# Side-chain changes in a nanobody against an ABM domain-containing protein

The starting design was a 117-residue nanobody (VHH) directed at an ABM domain-containing protein from Rhodobacterales. All structures and binding changes described here were computational predictions, not observations.

Target sequence: MTKPVTVAEIVTFRLADGADETAFISAAAAVEDKLQSSGQMLARTLSRTEDGLWTDHVIWRSQEAASAAAQEVMQSPVCAPFLALIDNDSVAMSHGAIARRMD

Starting nanobody: QVQLAESGGGLVQPGGSLRLSCSASGGIFKIYEMGWYRQAPGKQRELVASIDIIDGSSTNYADSVKGRFTISRDNVEKRVYLEMNNLKPEDTAVYYCNAIRGLKLYWGQGTQVTVSS

Predicted structure:
């Protein structure tokens, strides 16, 4: 039995054509509220470059937690508005074991 | 649209083996993860095994199948396999292939695996 390793999930994307940024940020907050209650999400940073590339960087307690959260987000009606505002073809996602973190 | 097609299910005796295959078509670029879920009558669908398609060969298994089941991939043919060994009656279920592309889930129609003496 091995101790789970904390995982960084990094998702980059652009918003769908015509998406409202204020609505997107509100929808992102709703997803965060839903996921935070499990205690598995340790941190989340949502940022955007000047030219509109968004990064959603989440720290999960384990890879299992990240995978479970992804399934929940992609199937939950609460999270549908968030997903609908993202250009799915622009999405890039990765997971990495955290080697070092400073807050 | 990603389309998933499963094959390899069937009837097998306890202790036997089966190999499931799932192919992905119709927009396979940026599939990040593929895997297998199963659902027995009266139970919820549960993860069996998953494999990272792009960022390496990381795998995840349900505790109940560790050491008996192996997931593997063929990135050229865009397929994943589930080798199931030492099958038990408790493994009887419909097995579903799953894929994640972008932030969307895709499911196959399922293939029945029955383990019965």

Numbering is sequential along each chain, not by an antibody scheme. In CDR3, Ile100 and Leu105 lay against target Met74, Leu103 nestled among the target's Met74, Leu83, Ile86 and Val91, and Arg101 formed a salt bridge with target Asp89. Lys30 and Tyr32 of CDR1 hydrogen-bonded to the target backbone at Val91, and framework Tyr37 to target Gln71. Each step changed the template, meaning the best nanobody so far, and was compared with it.

## The CDR3 loop and its flanks

Step 1 combined Arg101His and Gly102Lys, and predicted affinity declined. Arg101 had paired with target Asp89 and made a backbone hydrogen bond to Asn88, while Gly102 only grazed the target. Histidine is shorter and mostly uncharged, so losing the salt bridge may have mattered here, but no reliable pose emerged to separate the changes.

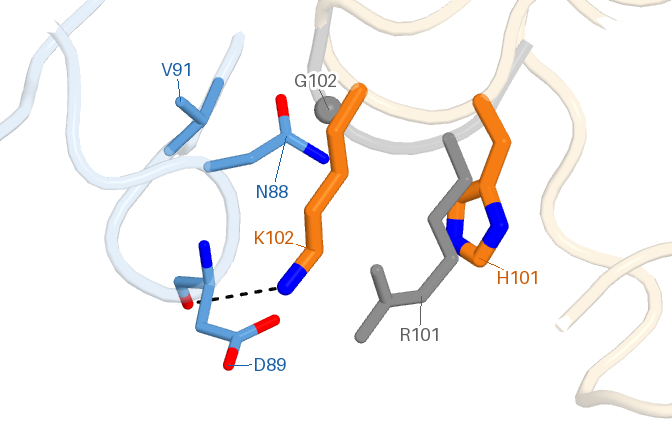
Gly102Lys and Arg101His near target Asn88, Asp89 and Val91, with old side chains in gray, new ones in orange and target residues in blue. Throughout, dashed lines are the polar contacts of just the one model drawn; the description keeps to bonds found in a majority of the models.

In step 2, Asp52Asn with Lys104Arg produced tighter predicted binding, and the variant became the template. Position 52, in CDR2, made no lasting contact in either form, and Arg104 rested on target Asn88 as lysine had. Lys30 lost its bond to target Val91. The contacts did not explain the gain.

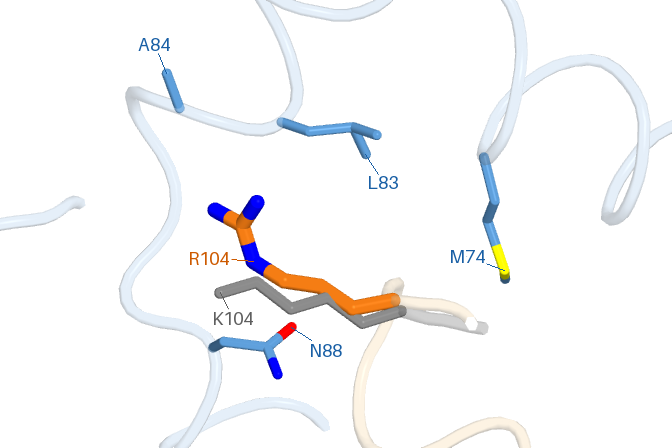
Lys104Arg beside target Met74, Leu83, Ala84 and Asn88.

With Ile100Val and Leu105Met in step 3, the modelled interaction suffered. Val100 still touched target Met74, but Met105 kept Met74 and Gln75 without reaching Gln71. Arg104 gained a bond to the backbone of target Leu83, while Tyr32 lost its packing on Met93 and Leu103 on Met74. The reshaped side chains may have fitted the helix less closely.

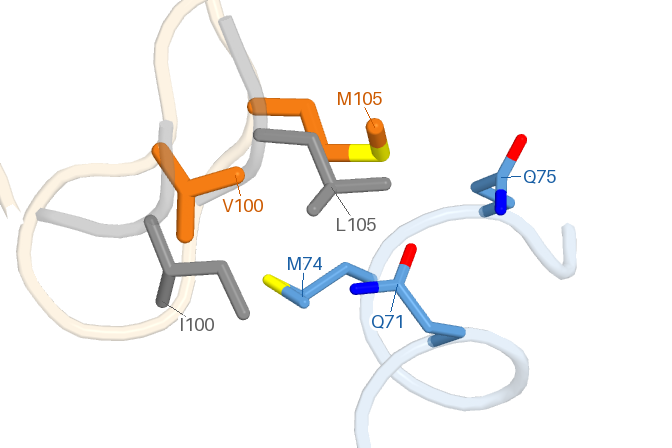
Leu105Met and Ile100Val against target Gln71, Met74 and Gln75.

In step 4, Ile100Leu and Leu105Glu made predicted recognition far poorer, and the variant could not be placed reliably. Both original residues had covered target Met74. A carboxylate beside that nonpolar side chain was plausibly costly, although the altered branching at position 100 could also have contributed.

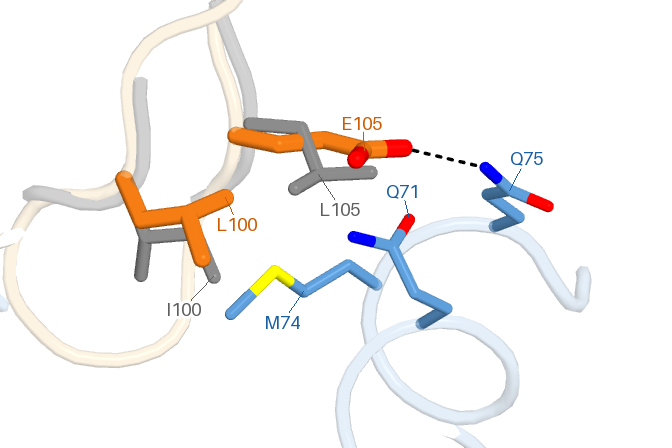
Leu105Glu and Ile100Leu near target Gln71, Met74 and Gln75.

## The hydrophobic patch and the neighbouring strand

Tyr32Leu and Leu103Gly, in step 5, greatly weakened predicted binding and left the pose uncertain. In the template, Tyr32 lay on target Met93 and His95 and hydrogen-bonded to His95, while Leu103 contacted the target's Val11, Met74, Leu83, Ile86 and Val91. Leucine offers no ring or hydroxyl, and glycine no side chain, so two anchors were probably removed together.

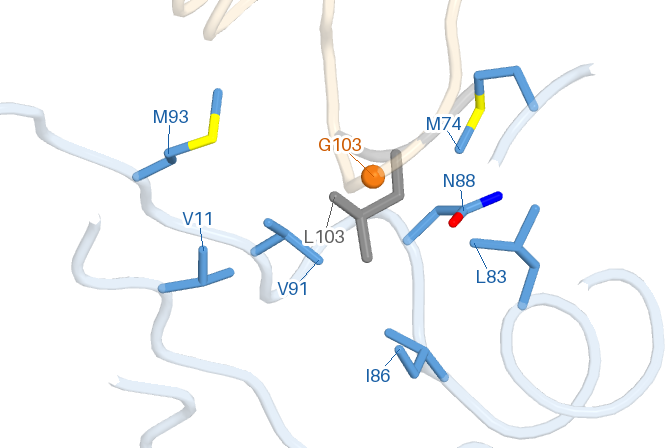
Leu103Gly among target Val11, Met74, Leu83, Ile86 and Val91.

Step 6 paired Tyr32Phe with Tyr106Gly, and predicted affinity fell sharply, with no dependable pose. Phenylalanine kept the ring but lacked the hydroxyl for bonding to target His95. Tyr106 had only brushed target Asn88, yet glycine there might have loosened the base of CDR3. Either change could have been responsible.

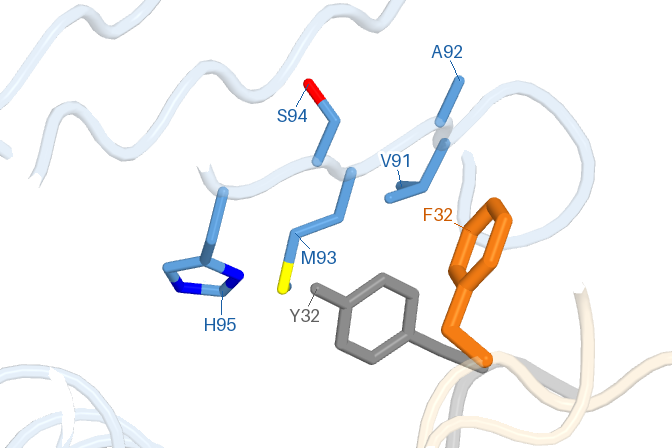
Tyr32Phe, laid onto the template's pose, beside target Val91, Met93 and His95.

Gly102Leu with Arg104Thr, in step 7, produced much looser predicted binding and an unresolved pose. Gly102 had sat lightly against the target's Met74, Asn88, Val91 and Met93, and Arg104 on Asn88. Placing branched residues on both sides of Leu103 may have distorted the loop, and a positive charge was also lost.

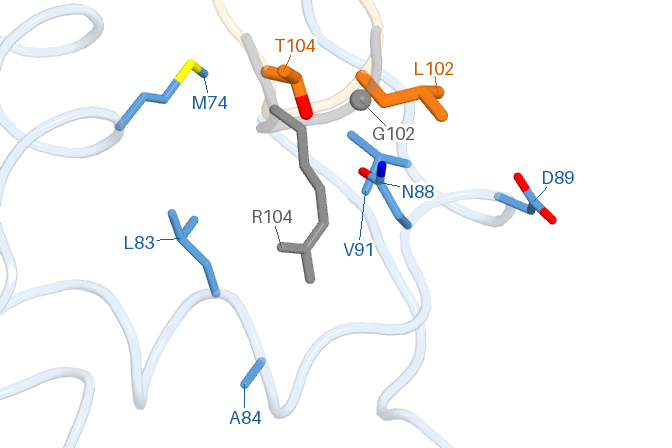
Gly102Leu and Arg104Thr near target Met74, Asn88, Asp89 and Val91.

The modelled interaction suffered badly in step 8, with Ile100Thr and Tyr106Asn. No trustworthy pose was found. Threonine would bring a hydroxyl to the nonpolar contact that Ile100 made with target Met74, and asparagine removed the ring at the edge of the site, near Asn88. Both losses of hydrophobic bulk may have counted.

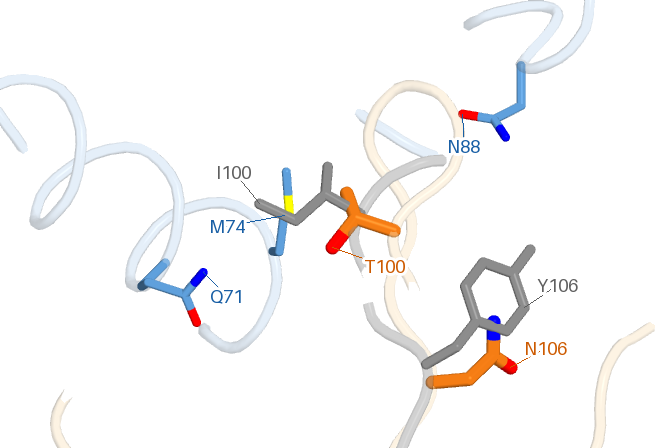
Ile100Thr and Tyr106Asn with target Gln71, Met74 and Asn88.

In step 9, Tyr32Asn and Leu103Ile gave poorer predicted recognition. Asn32 did not retain the tyrosine's hold on target Met93 and His95. Ile103 kept the backbone bond to target Asn88 and the packing on Leu83, Ile86 and Val91, but lost Val11 and Met74. Branching closer to the backbone apparently shortened its reach across the patch.

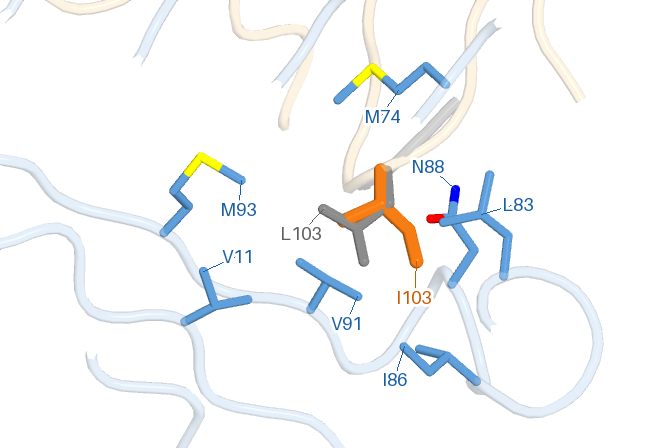
Leu103Ile among target Val11, Met74, Leu83, Ile86 and Val91.

Step 10, Ile100Leu with Leu103Gly, severely weakened predicted binding, and the binder had no well-defined placement. Both positions had contacted target Met74. Glycine presumably left the hydrophobic patch uncovered, as in step 5, but Ile100Leu had also been part of step 4, so neither was singled out.

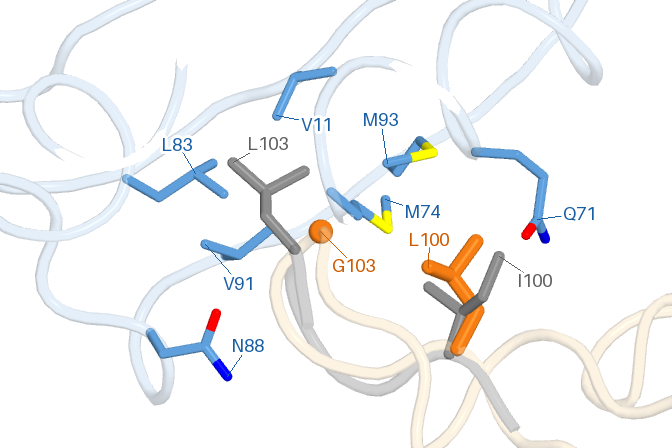
Leu103Gly and Ile100Leu, laid onto the template's pose, near target Val11, Gln71, Met74, Leu83 and Val91.

## The helix face

Step 11 introduced Glu33Leu and Arg104Lys, and predicted affinity improved, making this the template. In CDR1, Glu33 had scarcely reached target Gln71, whereas Leu33 settled against Ser67. The restored Lys104 only skimmed target Met74 and Asn88. Tyr32 gained hydrogen bonds to target Gln63 and Ser67, and Tyr37 to Gln75, while Arg101 lost its salt bridge and Leu103 its contact with Leu83. Removing a charge beside the helix may have allowed closer seating, though the changes were not tested separately.

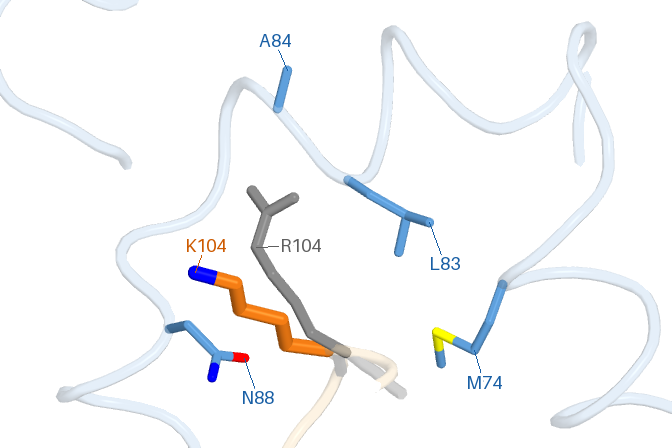
Arg104Lys beside target Met74, Leu83, Ala84 and Asn88.

Thr59Lys and Leu105Val, in step 12, produced far looser predicted binding. Position 59, in CDR2, remained marginal to target Glu64, and the lysine formed no salt bridge. Val105 kept target Met74 but lost Gln75, suggesting that it was too short, although that alone hardly accounted for so large a decline.

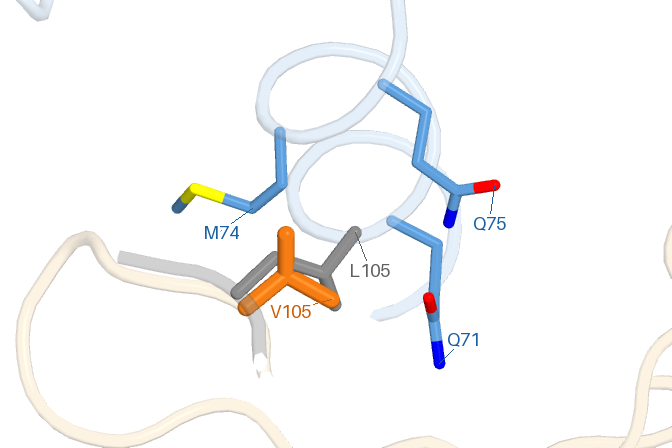
Leu105Val against target Gln71, Met74 and Gln75.

In step 13, with Tyr32Leu and Leu103Thr, the modelled interaction suffered heavily and the pose became unreliable. Tyr32 had been bonding to the target's Gln63, Ser67 and His95 and packing on Ala70, Met93 and His95. Leucine could not supply those side-chain bonds, and the small, polar threonine probably suited target Met74, Ile86 and Val91 poorly.

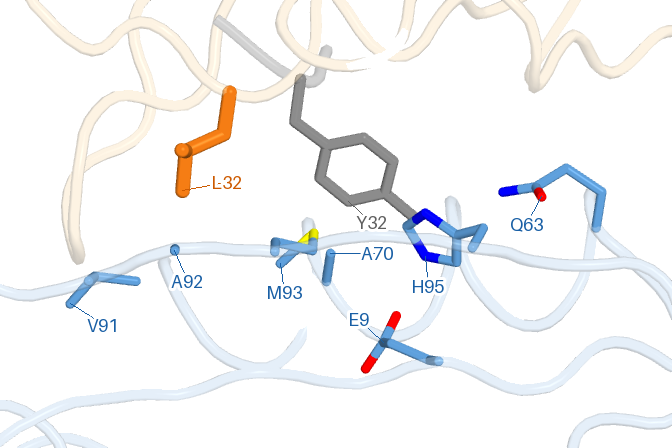
Tyr32Leu among target Gln63, Ala70, Met93 and His95.

## The rim around target Asn88 and Asp89

Step 14 combined Gly102Lys and Tyr106Phe; predicted recognition improved, and both were carried forward. Where glycine had made only glancing contact, Lys102 hydrogen-bonded to the backbone of target Asp89 and lay along Val91. Phe106 had no persistent contact. Leu103 regained target Leu83, and Tyr32 lost its bond to Ser67. Lysine's nonpolar stem and polar tip seemed suited to this rim, although the same change had accompanied a decline in step 1.

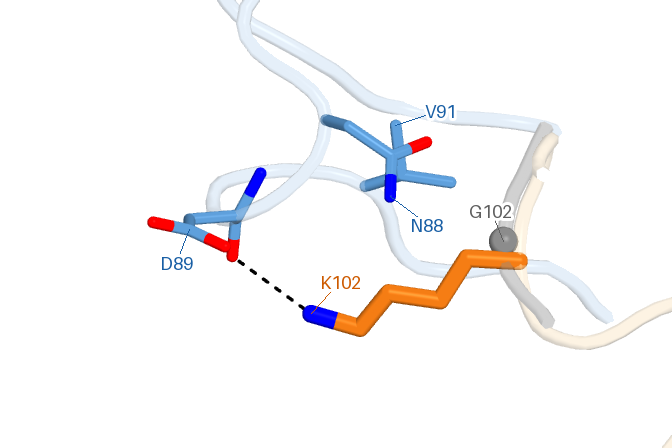
Gly102Lys beside target Asn88, Asp89 and Val91.

Arg101His and Phe106Tyr, in step 15, left predicted binding essentially unchanged, and the template was kept. Arg101 no longer had a steady partner, His101 merely brushed target Asn88, and position 106 stayed clear of the target. Lys102 added a bond to the backbone of target Val91. The His101–Lys102 pair from step 1 was thus tolerated alongside Leu33 and Asn52, perhaps because there was no longer a salt bridge to lose.

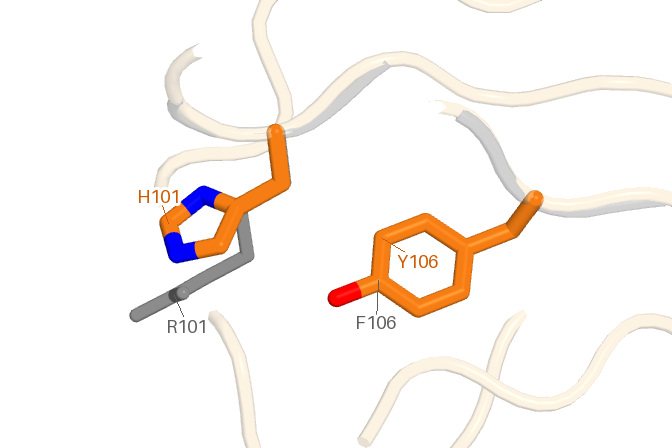
Arg101His and Phe106Tyr, with no target residue close enough to be drawn.

## CDR1 and CDR2 near target Gln63

Step 16 paired Tyr32Ala with Ser58Tyr, and predicted affinity dropped steeply. Ala32 lost the tyrosine's contacts with the target's Gln63, Ala70, Met93 and His95. Tyr58 lay along target Glu64, Ser67 and Ala68, where serine had touched Gln63 and Glu64. Framework Asn60 let go of target Glu64, and Tyr37 lost its packing on Gln71. New contacts, including Leu47 on target Gln71 and Leu103 on Met93, apparently did not compensate.

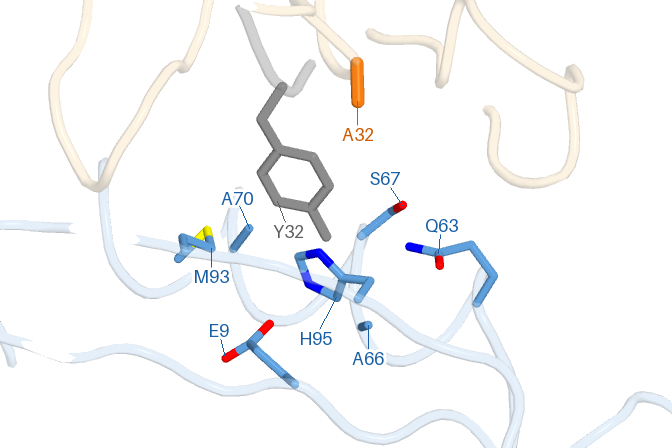
Tyr32Ala among target Gln63, Ser67, Ala70, Met93 and His95.

## The resulting interface

The best design came from step 14 and carried Glu33Leu, Asp52Asn, Gly102Lys and Tyr106Phe. It was predicted to bind far better than the starting design, with a confidently modelled interface.

Final nanobody: QVQLAESGGGLVQPGGSLRLSCSASGGIFKIYLMGWYRQAPGKQRELVASINIIDGSSTNYADSVKGRFTISRDNVEKRVYLEMNNLKPEDTAVYYCNAIRKLKLFWGQGTQVTVSS

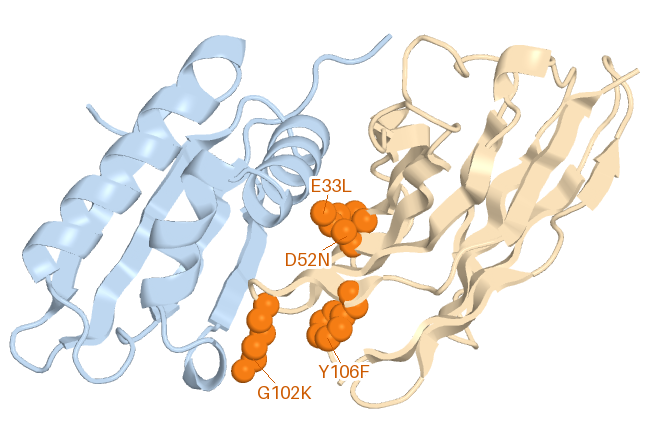
The whole final complex, with the target in pale blue, the binder in pale orange and side chains that differ from the start as orange spheres.

The predictions favored a hydrophobic CDR3 around target Met74, with Ile100 and Leu105 on the helix and Leu103 covering Leu83, Ile86 and Val91 while its backbone bonded to Asn88. They also favored tyrosine at binder position 32, offering a ring to target Ala70, Met93 and His95 and a hydroxyl to Gln63 and His95. Leucine at 33 suited the helix at target Ser67 and Gln71, framework Tyr37 bonded to Gln71 and Gln75, and in that setting lysine at 102 suited the rim at Asp89 and Val91.

Binder positions 101 and 106 tolerated conservative changes in the final background, and the salt bridge to target Asp89 appeared dispensable there. Because changes came in pairs, individual effects remained inferences, but the predictions argued against replacing Tyr32, against shrinking, reshaping or adding polarity to residues 100, 103 and 105, and against giving up the aromatic ring at 106.